# An antibody Fv against a helix-turn-helix regulator

The target was a helix-turn-helix transcriptional regulator from Eisenbergiella, possibly a single domain of it.

Target sequence: MNKYHLCHTFKEITGATMLEYLNNVRLSKAHSLLMDTGYSMEEIARETGFSSSLNLSRVFKKAYGMAPTQFRKRKESMR

Starting Fv, numbered sequentially along each chain: VH: QVQLQQSGAELMKPGASVKISCKATGYSFTDYEIAWVKQRPGHGLEWIGEIDPLNGGTNYNEKFKGKATFTADTSSNTAYMQLSSLTSEDSAVYYCARDNIFRMNFDYWGQGTTLTVSS VL: DIQMTQTTSSLSASLGDRVTISCRASQDVRNNVNWYQQKPDGTVKLLIYYANKLHSGVPSRFSGSGSGTDYSLTISNLEQEDIATYFCQQLGELPYTFGGGTKLEIK

Co-folded model of the target and the binder:
């Protein structure tokens, strides 16, 4: 099965592209690390497969509506 | 088919303002950012900044703050860049490009808009 | 700001040649480097992203390599349609910056 056929079949079954699925996995992992650890944005990017802390920050903000550092700050102040 | 169609060439006088458009087709406009790039002969390519059509968020290169202003209209799938207080240094070709922030690349570019500022 | 330097501004080669275009970053960009082709008519296309990943639809005669501060684009088996100017770009930090370009001509 070639790459095009596999990607097309994946979308038909799941309702998401393979790229969208991989991004959701990376973001879910990043969200968990933000909540559960004191890791820096650079450390979280490395652990989750983002190409940089800049990459992580931009993708996270698009998904969650705020930057990861702001997200962590709001969580800490609400404890 | 992803396409970015830019507005046509502009001839302007110093001190004026101009608004360049970039109409996106073939993808979900709010899923990606729109970057703007300046090209002058002898100066290469300069990233001006970008806008996220989903939330209106912007990032400007500090060199272009006060010069360039980005907007996006999600009802027409069109991004705009306004250049104010034009000088001869603003004469260039301007590109819009789709920023695929998931892969960190500019994967599709508009055809370019030539701006000439002369007295 | 990270400076991207392409020391070769213009390059002549023959059809079928292998050419390599170099790009140096002023600091480590951790492979956050892209390569773009600008045709004489102004058309710009992405070739390579993340230092060595081939963009969809780009011929496999294009390849990218490098790490740290030193990056290269290689074009194997040069074809007439490869007449263009080639730009590197770093996306390791804002502002994004481009190299000065390398114009490739077929002799």
């Amino acid at each position: 099965m070639n790459k095009y056929h596999l990607c097309h079949t994946f979308k038909e079954i799941t309702g998401a592209t393979m790229l969208e699925y991989l991004n959701n996995v990376r973001l879910s992992k990043a969200h968990s690390l933000l909540m559960d650890t004191g890791y820096s944005m650079e450390e979280i990017a490395r652990e989750t497969g983002f190409s940089s802390s800049l990459n992580l920050s931009r993708v996270f903000k698009k998904a969650y509506g705020m930057a990861p550092t702001q997200f962590r700050k709001r969580k800490e102040s609400m404890r | 088919q992803v396409q970015l169609q830019q507005s046509g060439a502009e001839l302007m006088k110093p001190g004026a303002s101009v608004k360049i458009s970039c109409k996106a087709t073939g993808y979900s406009f709010t899923d990606y950012e729109i970057a703007w790039v300046k090209q002058r002969p002898g100066h290469g390519l300069e990233w001006i900044g970008e806008i996220d059509p989903l939330n209106g968020g912007t990032n400007y290169n500090e060199k272009f703050k006060g010069k360039a202003t980005f907007t996006a209209d999600t009802s027409s799938n069109t991004a705009y860049m306004q250049l104010s207080s034009l000088t001869s240094e603003d004469s260039a070709v301007y590109y819009c490009a789709r920023d695929n922030i998931f892969r960190m690349n500019f994967d599709y570019w508009g055809q370019g808009t030539t701006l000439t500022v002369s007295s | 700001d990270i400076q991207m330097t392409q020391t070769t501004s213009s390059l002549s080669a023959s059809l079928g040649d292998r050419v390599t275009i170099s790009c140096r970053a002023s600091q480590d960009v951790r492979n956050n480097v892209n390569w773009y082709q600008q045709k004489p008519d102004g058309t710009v296309k992405l070739l390579i992203y993340y230092a060595n990943k081939l963009h969809s639809g780009v011929p496999s005669r294009f390849s990218g390599s490098g790490s740290g501060t030193d990056y290269s684009l290689t074009i194997s088996n040069l074809e007439q349609e490869d007449i263009a100017t080639y730009f590197c770009q770093q996306l390791g930090e804002l502002p994004y910056t481009f190299g000065g370009g390398t114009k490739l001509e077929i002799k």

All structures and binding changes described here were predicted by computation, not measured.

## The heavy loops and the light-chain rim

The first step, heavy T30I/I101V with light L94G, brought a large predicted loss. Originally, heavy Ile101 lay against target Arg58, Val59 and Lys62 and made a backbone hydrogen bond to target Asn55. Heavy Thr30 made one to target Lys62, and light Leu94 covered target Leu54. The variant could not be placed reliably. Shortening the nonpolar side chains may have left gaps, but the starting design remained the baseline.

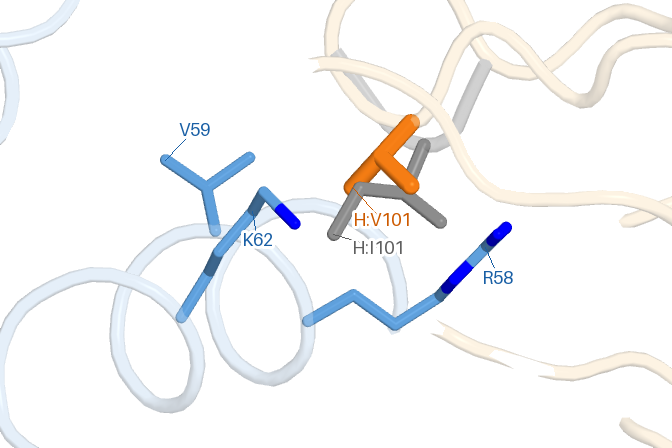
Heavy I101V near target Arg58, Val59 and Lys62, with the old side chain gray, the new one orange and target residues blue. The close-ups each come from a single predicted structure, whose polar contacts are dashed; the description keeps to bonds found in a majority of the models.

With light R30Y/Y50F, the Fv was predicted to bind more weakly. Light Arg30 had only grazed target Glu42, while light Tyr50 rested on target Ser51. No dependable complex emerged, so the cost could not be traced to the lost charge or the lost hydroxyl.

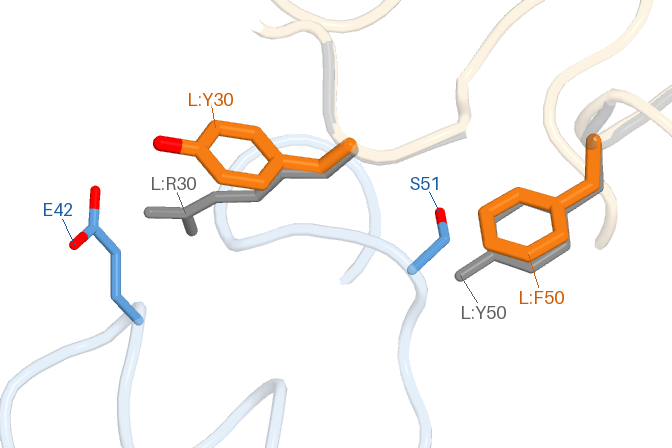
Light Y50F and R30Y, overlaid on the earlier pose, with target Glu42 and Ser51.

Heavy D31K with light L91V gave a predicted gain and became the baseline. Heavy Asp31 had brushed target Lys62, whereas the longer, positive lysine formed a salt bridge with target Glu20. Light residue 91 stayed at the fringe of target Leu54, and heavy Phe102 lost its packing on target Asn23. The new charge pair was the likeliest cause, although it was not tested alone.

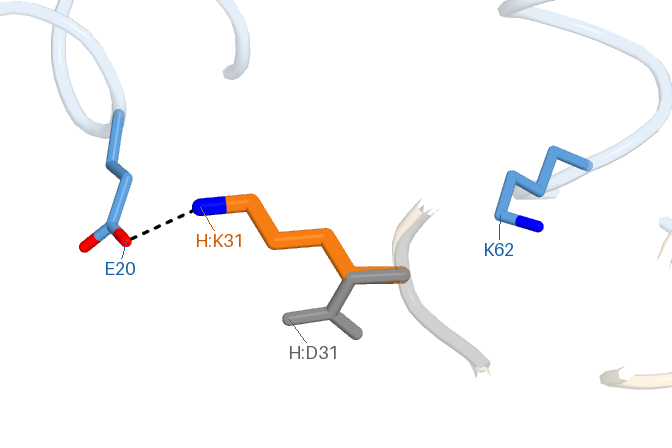
Heavy D31K with target Glu20 and Lys62.

A predicted loss followed heavy K31P with light V91I. Proline traded the bridge to target Glu20 for a backbone hydrogen bond to target Lys62, and light Ile91 remained marginal. Heavy Phe102 and Arg103 gained packing on target Asn23 and Leu19, respectively, but this apparently could not replace the charge pair.

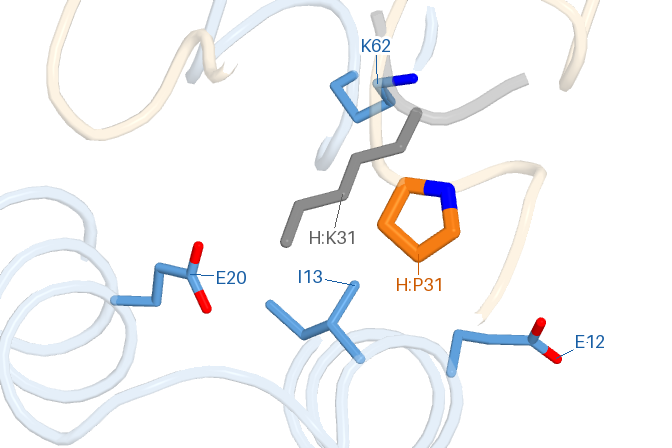
Heavy K31P with target Glu12, Ile13, Glu20 and Lys62.

Heavy D99S with light V91F was predicted to bind far more weakly. Serine could not supply the salt bridge that heavy Asp99 had made with target Arg58, and phenylalanine added bulk near target Leu54. Either could have mattered, since the variant's position on the target was uncertain.

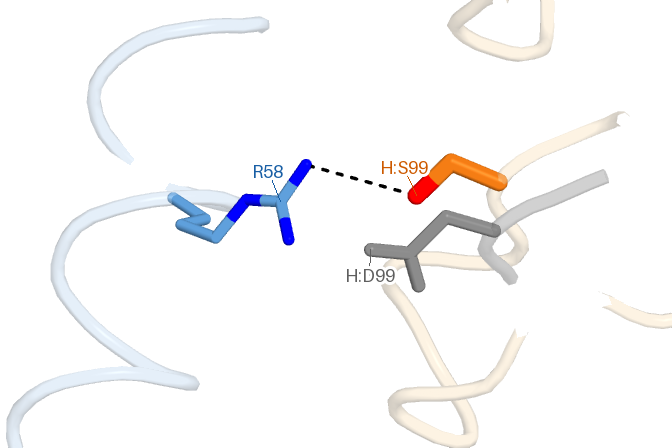
Heavy D99S with target Arg58.

## Around target Arg58, Ser51 and Leu54

The single swap heavy E50W produced a predicted gain and was carried forward. Glutamate had formed a salt bridge with target Arg58; tryptophan packed against that residue instead, and heavy Glu33 gained a bridge to target Lys62. Arginine's flat, charged group pairs well with aromatic rings. With heavy Glu33 and Asp99 already supplying negative charge, a broad ring probably offered more than another acid.

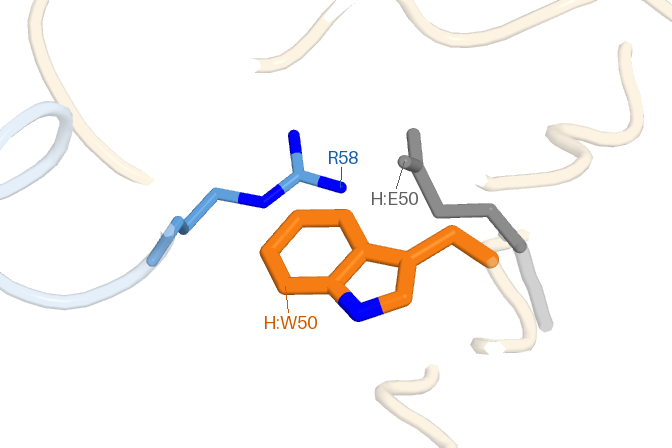
Heavy E50W with target Arg58.

Light N32D was predicted to weaken binding. Asparagine had hydrogen-bonded to both the side chain and the backbone of target Ser51, and aspartate kept only the side-chain bond. The two residues are similar in shape, so the loss plausibly reflected the amide's ability to donate a hydrogen bond, which a charged carboxylate lacks.

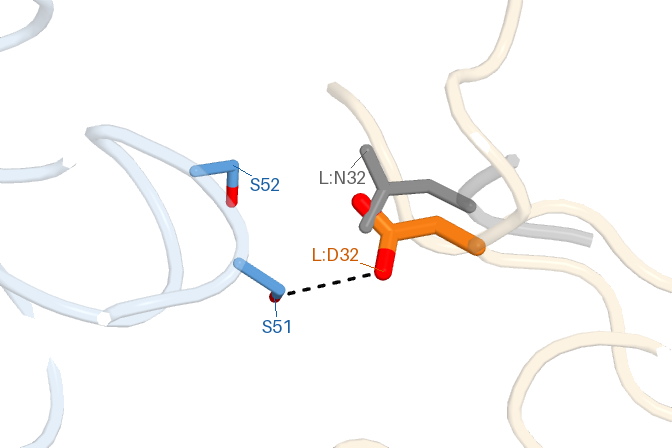
Light N32D with target Ser51 and Ser52.

Light G92N/E93N/Y96F left predicted binding about the same, and the baseline stood. Light Asn92, like the glycine, only skimmed target Ser52 and Leu54, while light residue 93 lost its faint contact with the latter. Light Phe96 still packed on target Leu54 but lacked tyrosine's hydrogen bond to target Arg58, suggesting that this bond was dispensable.

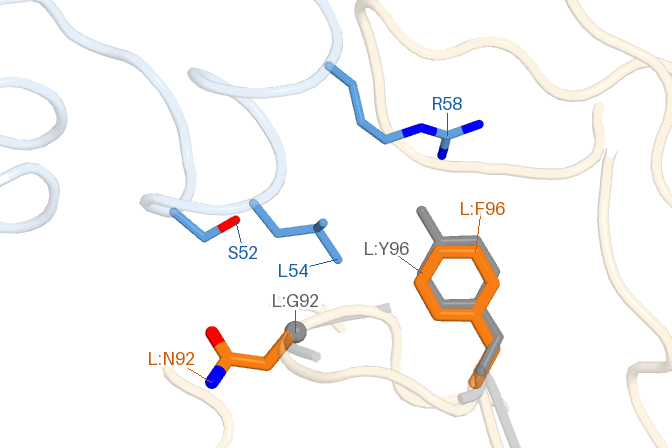
Light Y96F and G92N with target Ser52, Leu54 and Arg58.

Heavy W50D/M104S with light Y96W caused a large predicted loss. Heavy Asp50 replaced ring packing on target Arg58 with a salt bridge, and heavy Glu33 lost its bridge to target Lys62. Heavy Met104 had packed on target Leu54 and Asn55, whereas serine only hydrogen-bonded to Asn55. Light Trp96 lay against target Leu54 and Arg58 without tyrosine's hydrogen bond. The new polar contacts seemed a poor exchange for the heavy chain's lost packing.

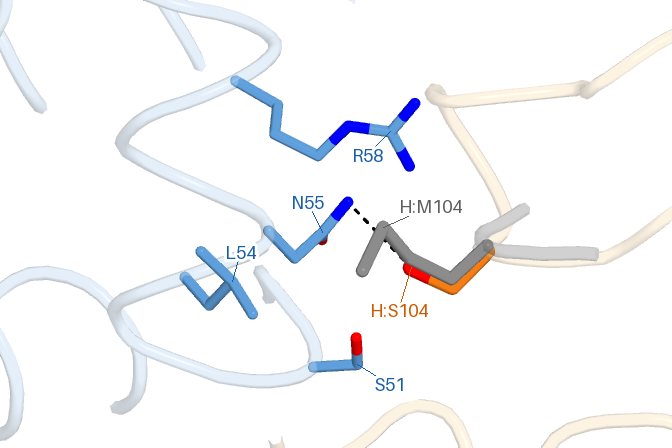
Heavy M104S with target Ser51, Leu54, Asn55 and Arg58.

On its own, light Y96I made little predicted difference and was not kept. Isoleucine gave up the hydrogen bond to target Arg58 and hardly reached target Leu54. Elsewhere, light Asn32 gained packing on target Ser51, and heavy Glu33 lost its bridge to target Lys62. Even the ring at light position 96 therefore appeared replaceable.

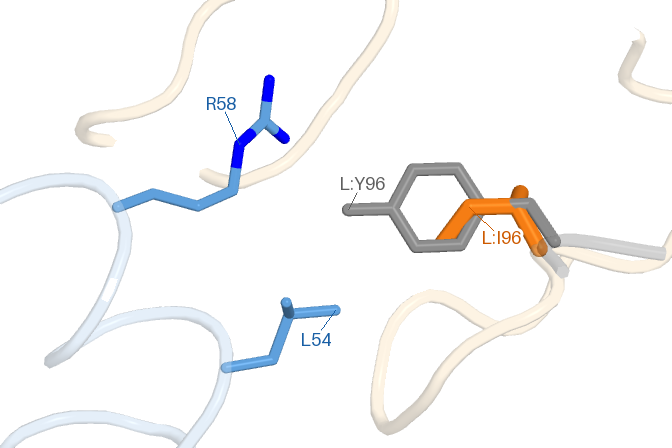
Light Y96I with target Leu54 and Arg58.

The Fv carrying heavy E33T/W50D was predicted to bind more weakly. Heavy Glu33 had bridged target Arg58 and Lys62, but the short, neutral threonine only grazed Arg58. Heavy Asp50 again paired with that arginine in place of tryptophan's packing. Moving the acid from position 33 to 50 thus seemed to serve this basic patch less well.

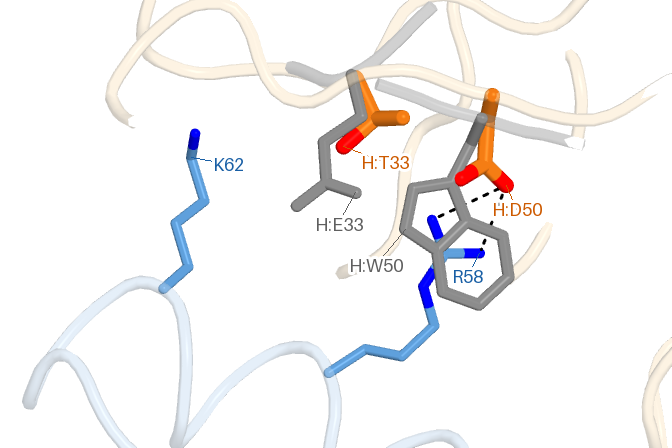
Heavy E33T and W50D with target Arg58 and Lys62.

## Heavy CDR3 and its neighbors

Heavy D52N/D99K with light R30N led to a large predicted loss. The swaps neutralized heavy Asp52, a salt-bridge partner of target Lys62, and put a positive charge where heavy Asp99 had paired with target Arg58. Light Arg30 had only a slight contact with target Glu42 to lose. Repulsion from the target arginine was plausible, but no trustworthy structure was obtained.

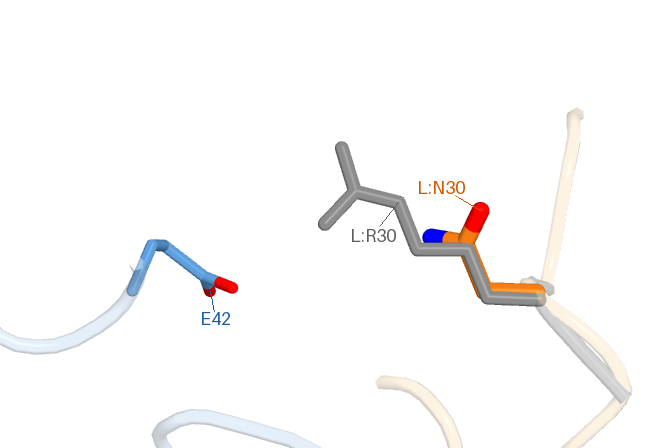
Light R30N, overlaid on the earlier pose, with target Glu42.

Predicted binding also fell sharply with heavy M104N and light L94F. Heavy Asn104 hydrogen-bonded to target Ser51 instead of packing on target Leu54 and Asn55. Light Phe94 still covered target Leu54, but light Tyr96 no longer did. As with serine, a polar residue at heavy 104 accompanied a loss, though the bulkier phenylalanine may have contributed.

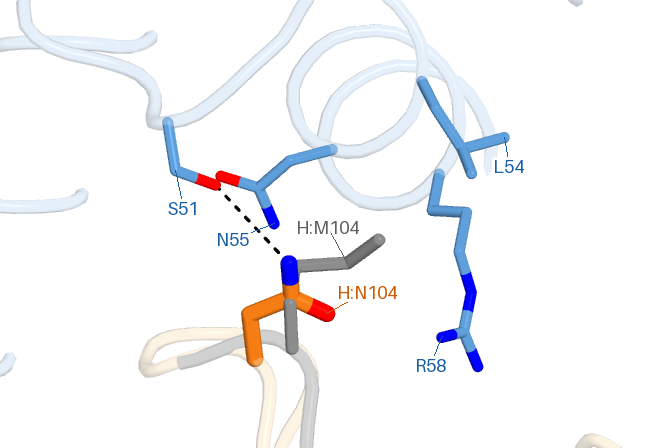
Heavy M104N with target Ser51, Leu54, Asn55 and Arg58.

Heavy K31I/D52Y/R103G was predicted to bind much more weakly. Heavy Ile31 exchanged the bridge to target Glu20 for packing on target Thr14 and a backbone hydrogen bond to target Lys62, while heavy Thr30 lost its own bond to that lysine. Heavy Tyr52 lay against target Lys62 where aspartate had formed a salt bridge, and heavy Gly103 gave up arginine's packing on target Leu19. Replacing charges with nonpolar surface was evidently no general recipe.

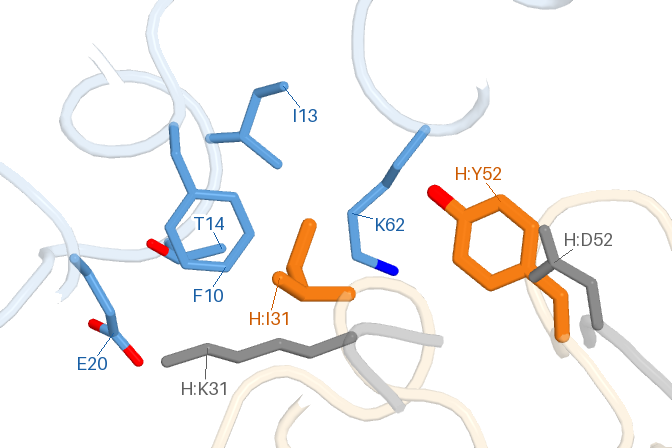
Heavy K31I and D52Y with target Phe10, Ile13, Thr14, Glu20 and Lys62.

Heavy W50V/I101D with light G92V resulted in a large predicted loss. Heavy Val50 removed the ring from target Arg58, heavy Asp101 put a charge where isoleucine had packed on target Arg58, Val59 and Lys62, and light Val92 added bulk near target Ser52 and Leu54. Burying a carboxylate can be costly even near basic residues, although the arrangement here was too uncertain to confirm that.

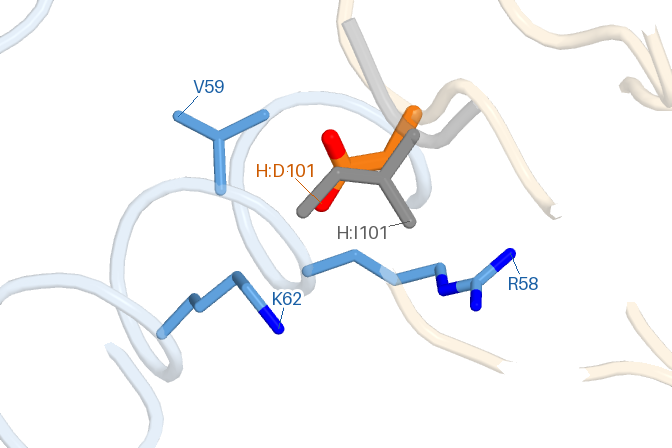
Heavy I101D, overlaid on the earlier pose, with target Arg58, Val59 and Lys62.

Binding was likewise predicted to be far weaker after heavy I101N with light E93F/Y96S, and the complex was again poorly defined. Light Glu93 had been peripheral to target Leu54, and light Tyr96, which contacted target Leu54 and Arg58, had tolerated some earlier swaps. Suspicion therefore fell on heavy Ile101, whose nonpolar packing asparagine would reproduce poorly, but no step changed it alone.

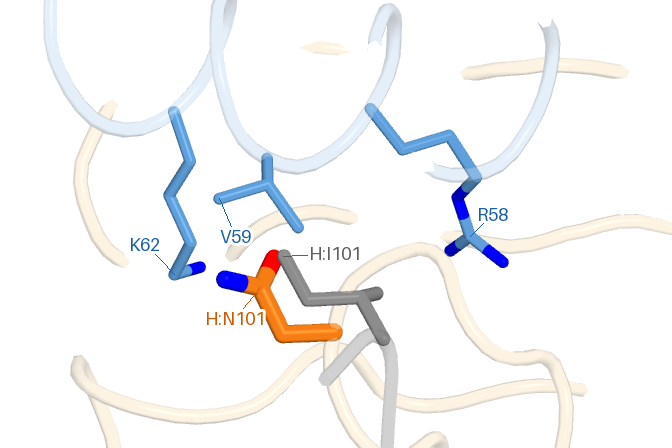
Heavy I101N, overlaid on the earlier pose, with target Arg58, Val59 and Lys62.

With heavy E33D/F102I and light G92Y, the Fv was predicted to bind more tightly, and this became the baseline. The shorter heavy Asp33 preserved the bridges to target Arg58 and Lys62. Heavy Phe102 had packed on target Asn23 and Val59, whereas isoleucine lay on target Leu19 and Asn23. Light Tyr92 packed on target Ser52, which glycine had scarcely reached. Improved packing with the charge pairs intact was a reasonable explanation, though no single swap could be credited.

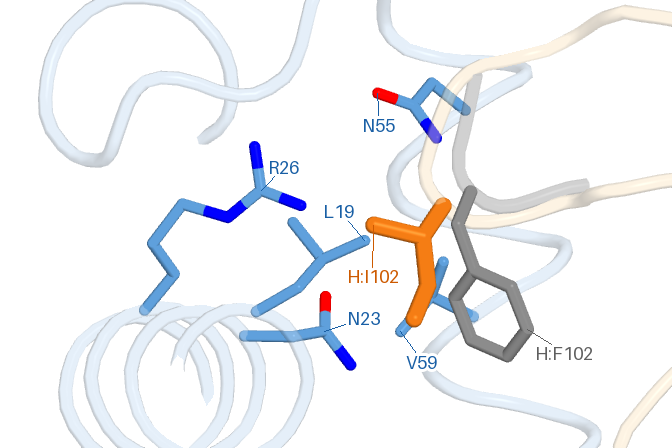
Heavy F102I with target Leu19, Asn23, Arg26, Asn55 and Val59.

Heavy M104L, alone, gave a large predicted loss. Methionine had by then been packing on target Leu54, Asn55 and Arg58, and leucine retained only Asn55. Both are nonpolar, so the site probably required methionine's long, flexible, unbranched shape. That reading also fitted the losses in variants carrying the shorter serine and asparagine.

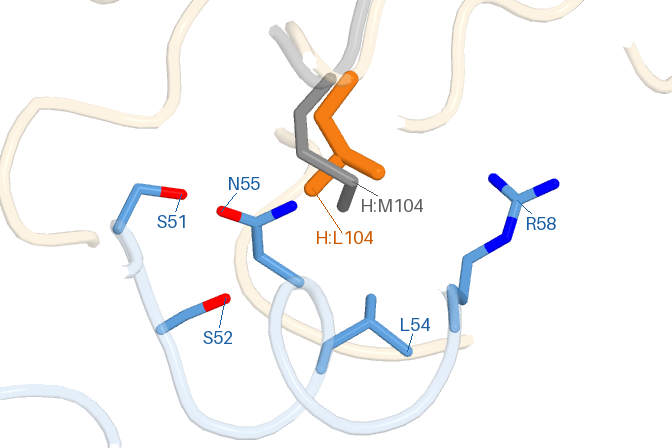
Heavy M104L with target Ser51, Ser52, Leu54, Asn55 and Arg58.

## What the target favored

The best design combined heavy D31K/E33D/E50W/F102I with light L91V/G92Y. It was predicted to bind far more tightly than the starting Fv, with a confidently modelled interface.

Final sequence: VH: QVQLQQSGAELMKPGASVKISCKATGYSFTKYDIAWVKQRPGHGLEWIGWIDPLNGGTNYNEKFKGKATFTADTSSNTAYMQLSSLTSEDSAVYYCARDNIIRMNFDYWGQGTTLTVSS VL: DIQMTQTTSSLSASLGDRVTISCRASQDVRNNVNWYQQKPDGTVKLLIYYANKLHSGVPSRFSGSGSGTDYSLTISNLEQEDIATYFCQQVYELPYTFGGGTKLEIK

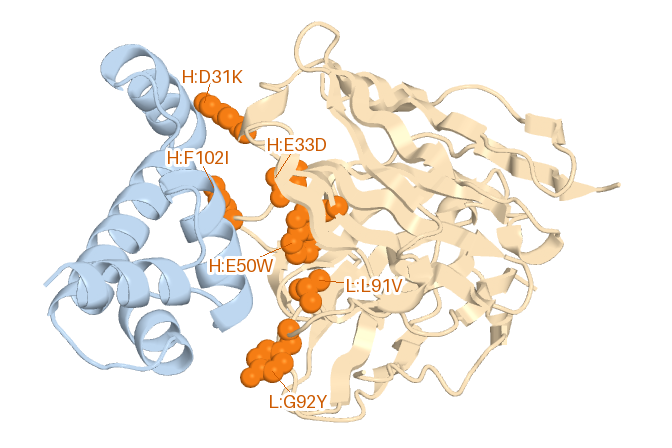
The final complex, with the target pale blue, the binder pale orange and side chains that differ from the start as orange spheres.

The predictions favored a mixture of charge and packing around target Arg58 and Lys62: acids at heavy 33, 52 and 99, with tryptophan at heavy 50. Lysine at heavy 31 added a partner for target Glu20.

Heavy CDR3 supplied closely fitted nonpolar surface, with Ile101 against target Arg58, Val59 and Lys62, Ile102 against target Leu19 and Asn23, and Met104 against target Leu54, Asn55 and Arg58. On the light chain, the predictions favored the Asn32 amide at target Ser51, with Tyr50, Tyr92 and Leu94 covering target Ser51, Ser52 and Leu54. Light 96 was more forgiving, and light Arg30 remained near the like-charged target Arg46, a possible liability.

Single swaps argued most directly against leucine at heavy 104 and an acid at light 32. Combined swaps also cautioned against removing the acids at heavy 33, 52 and 99 or the lysine at heavy 31, and against smaller or polar residues at heavy 50, 101 and 104.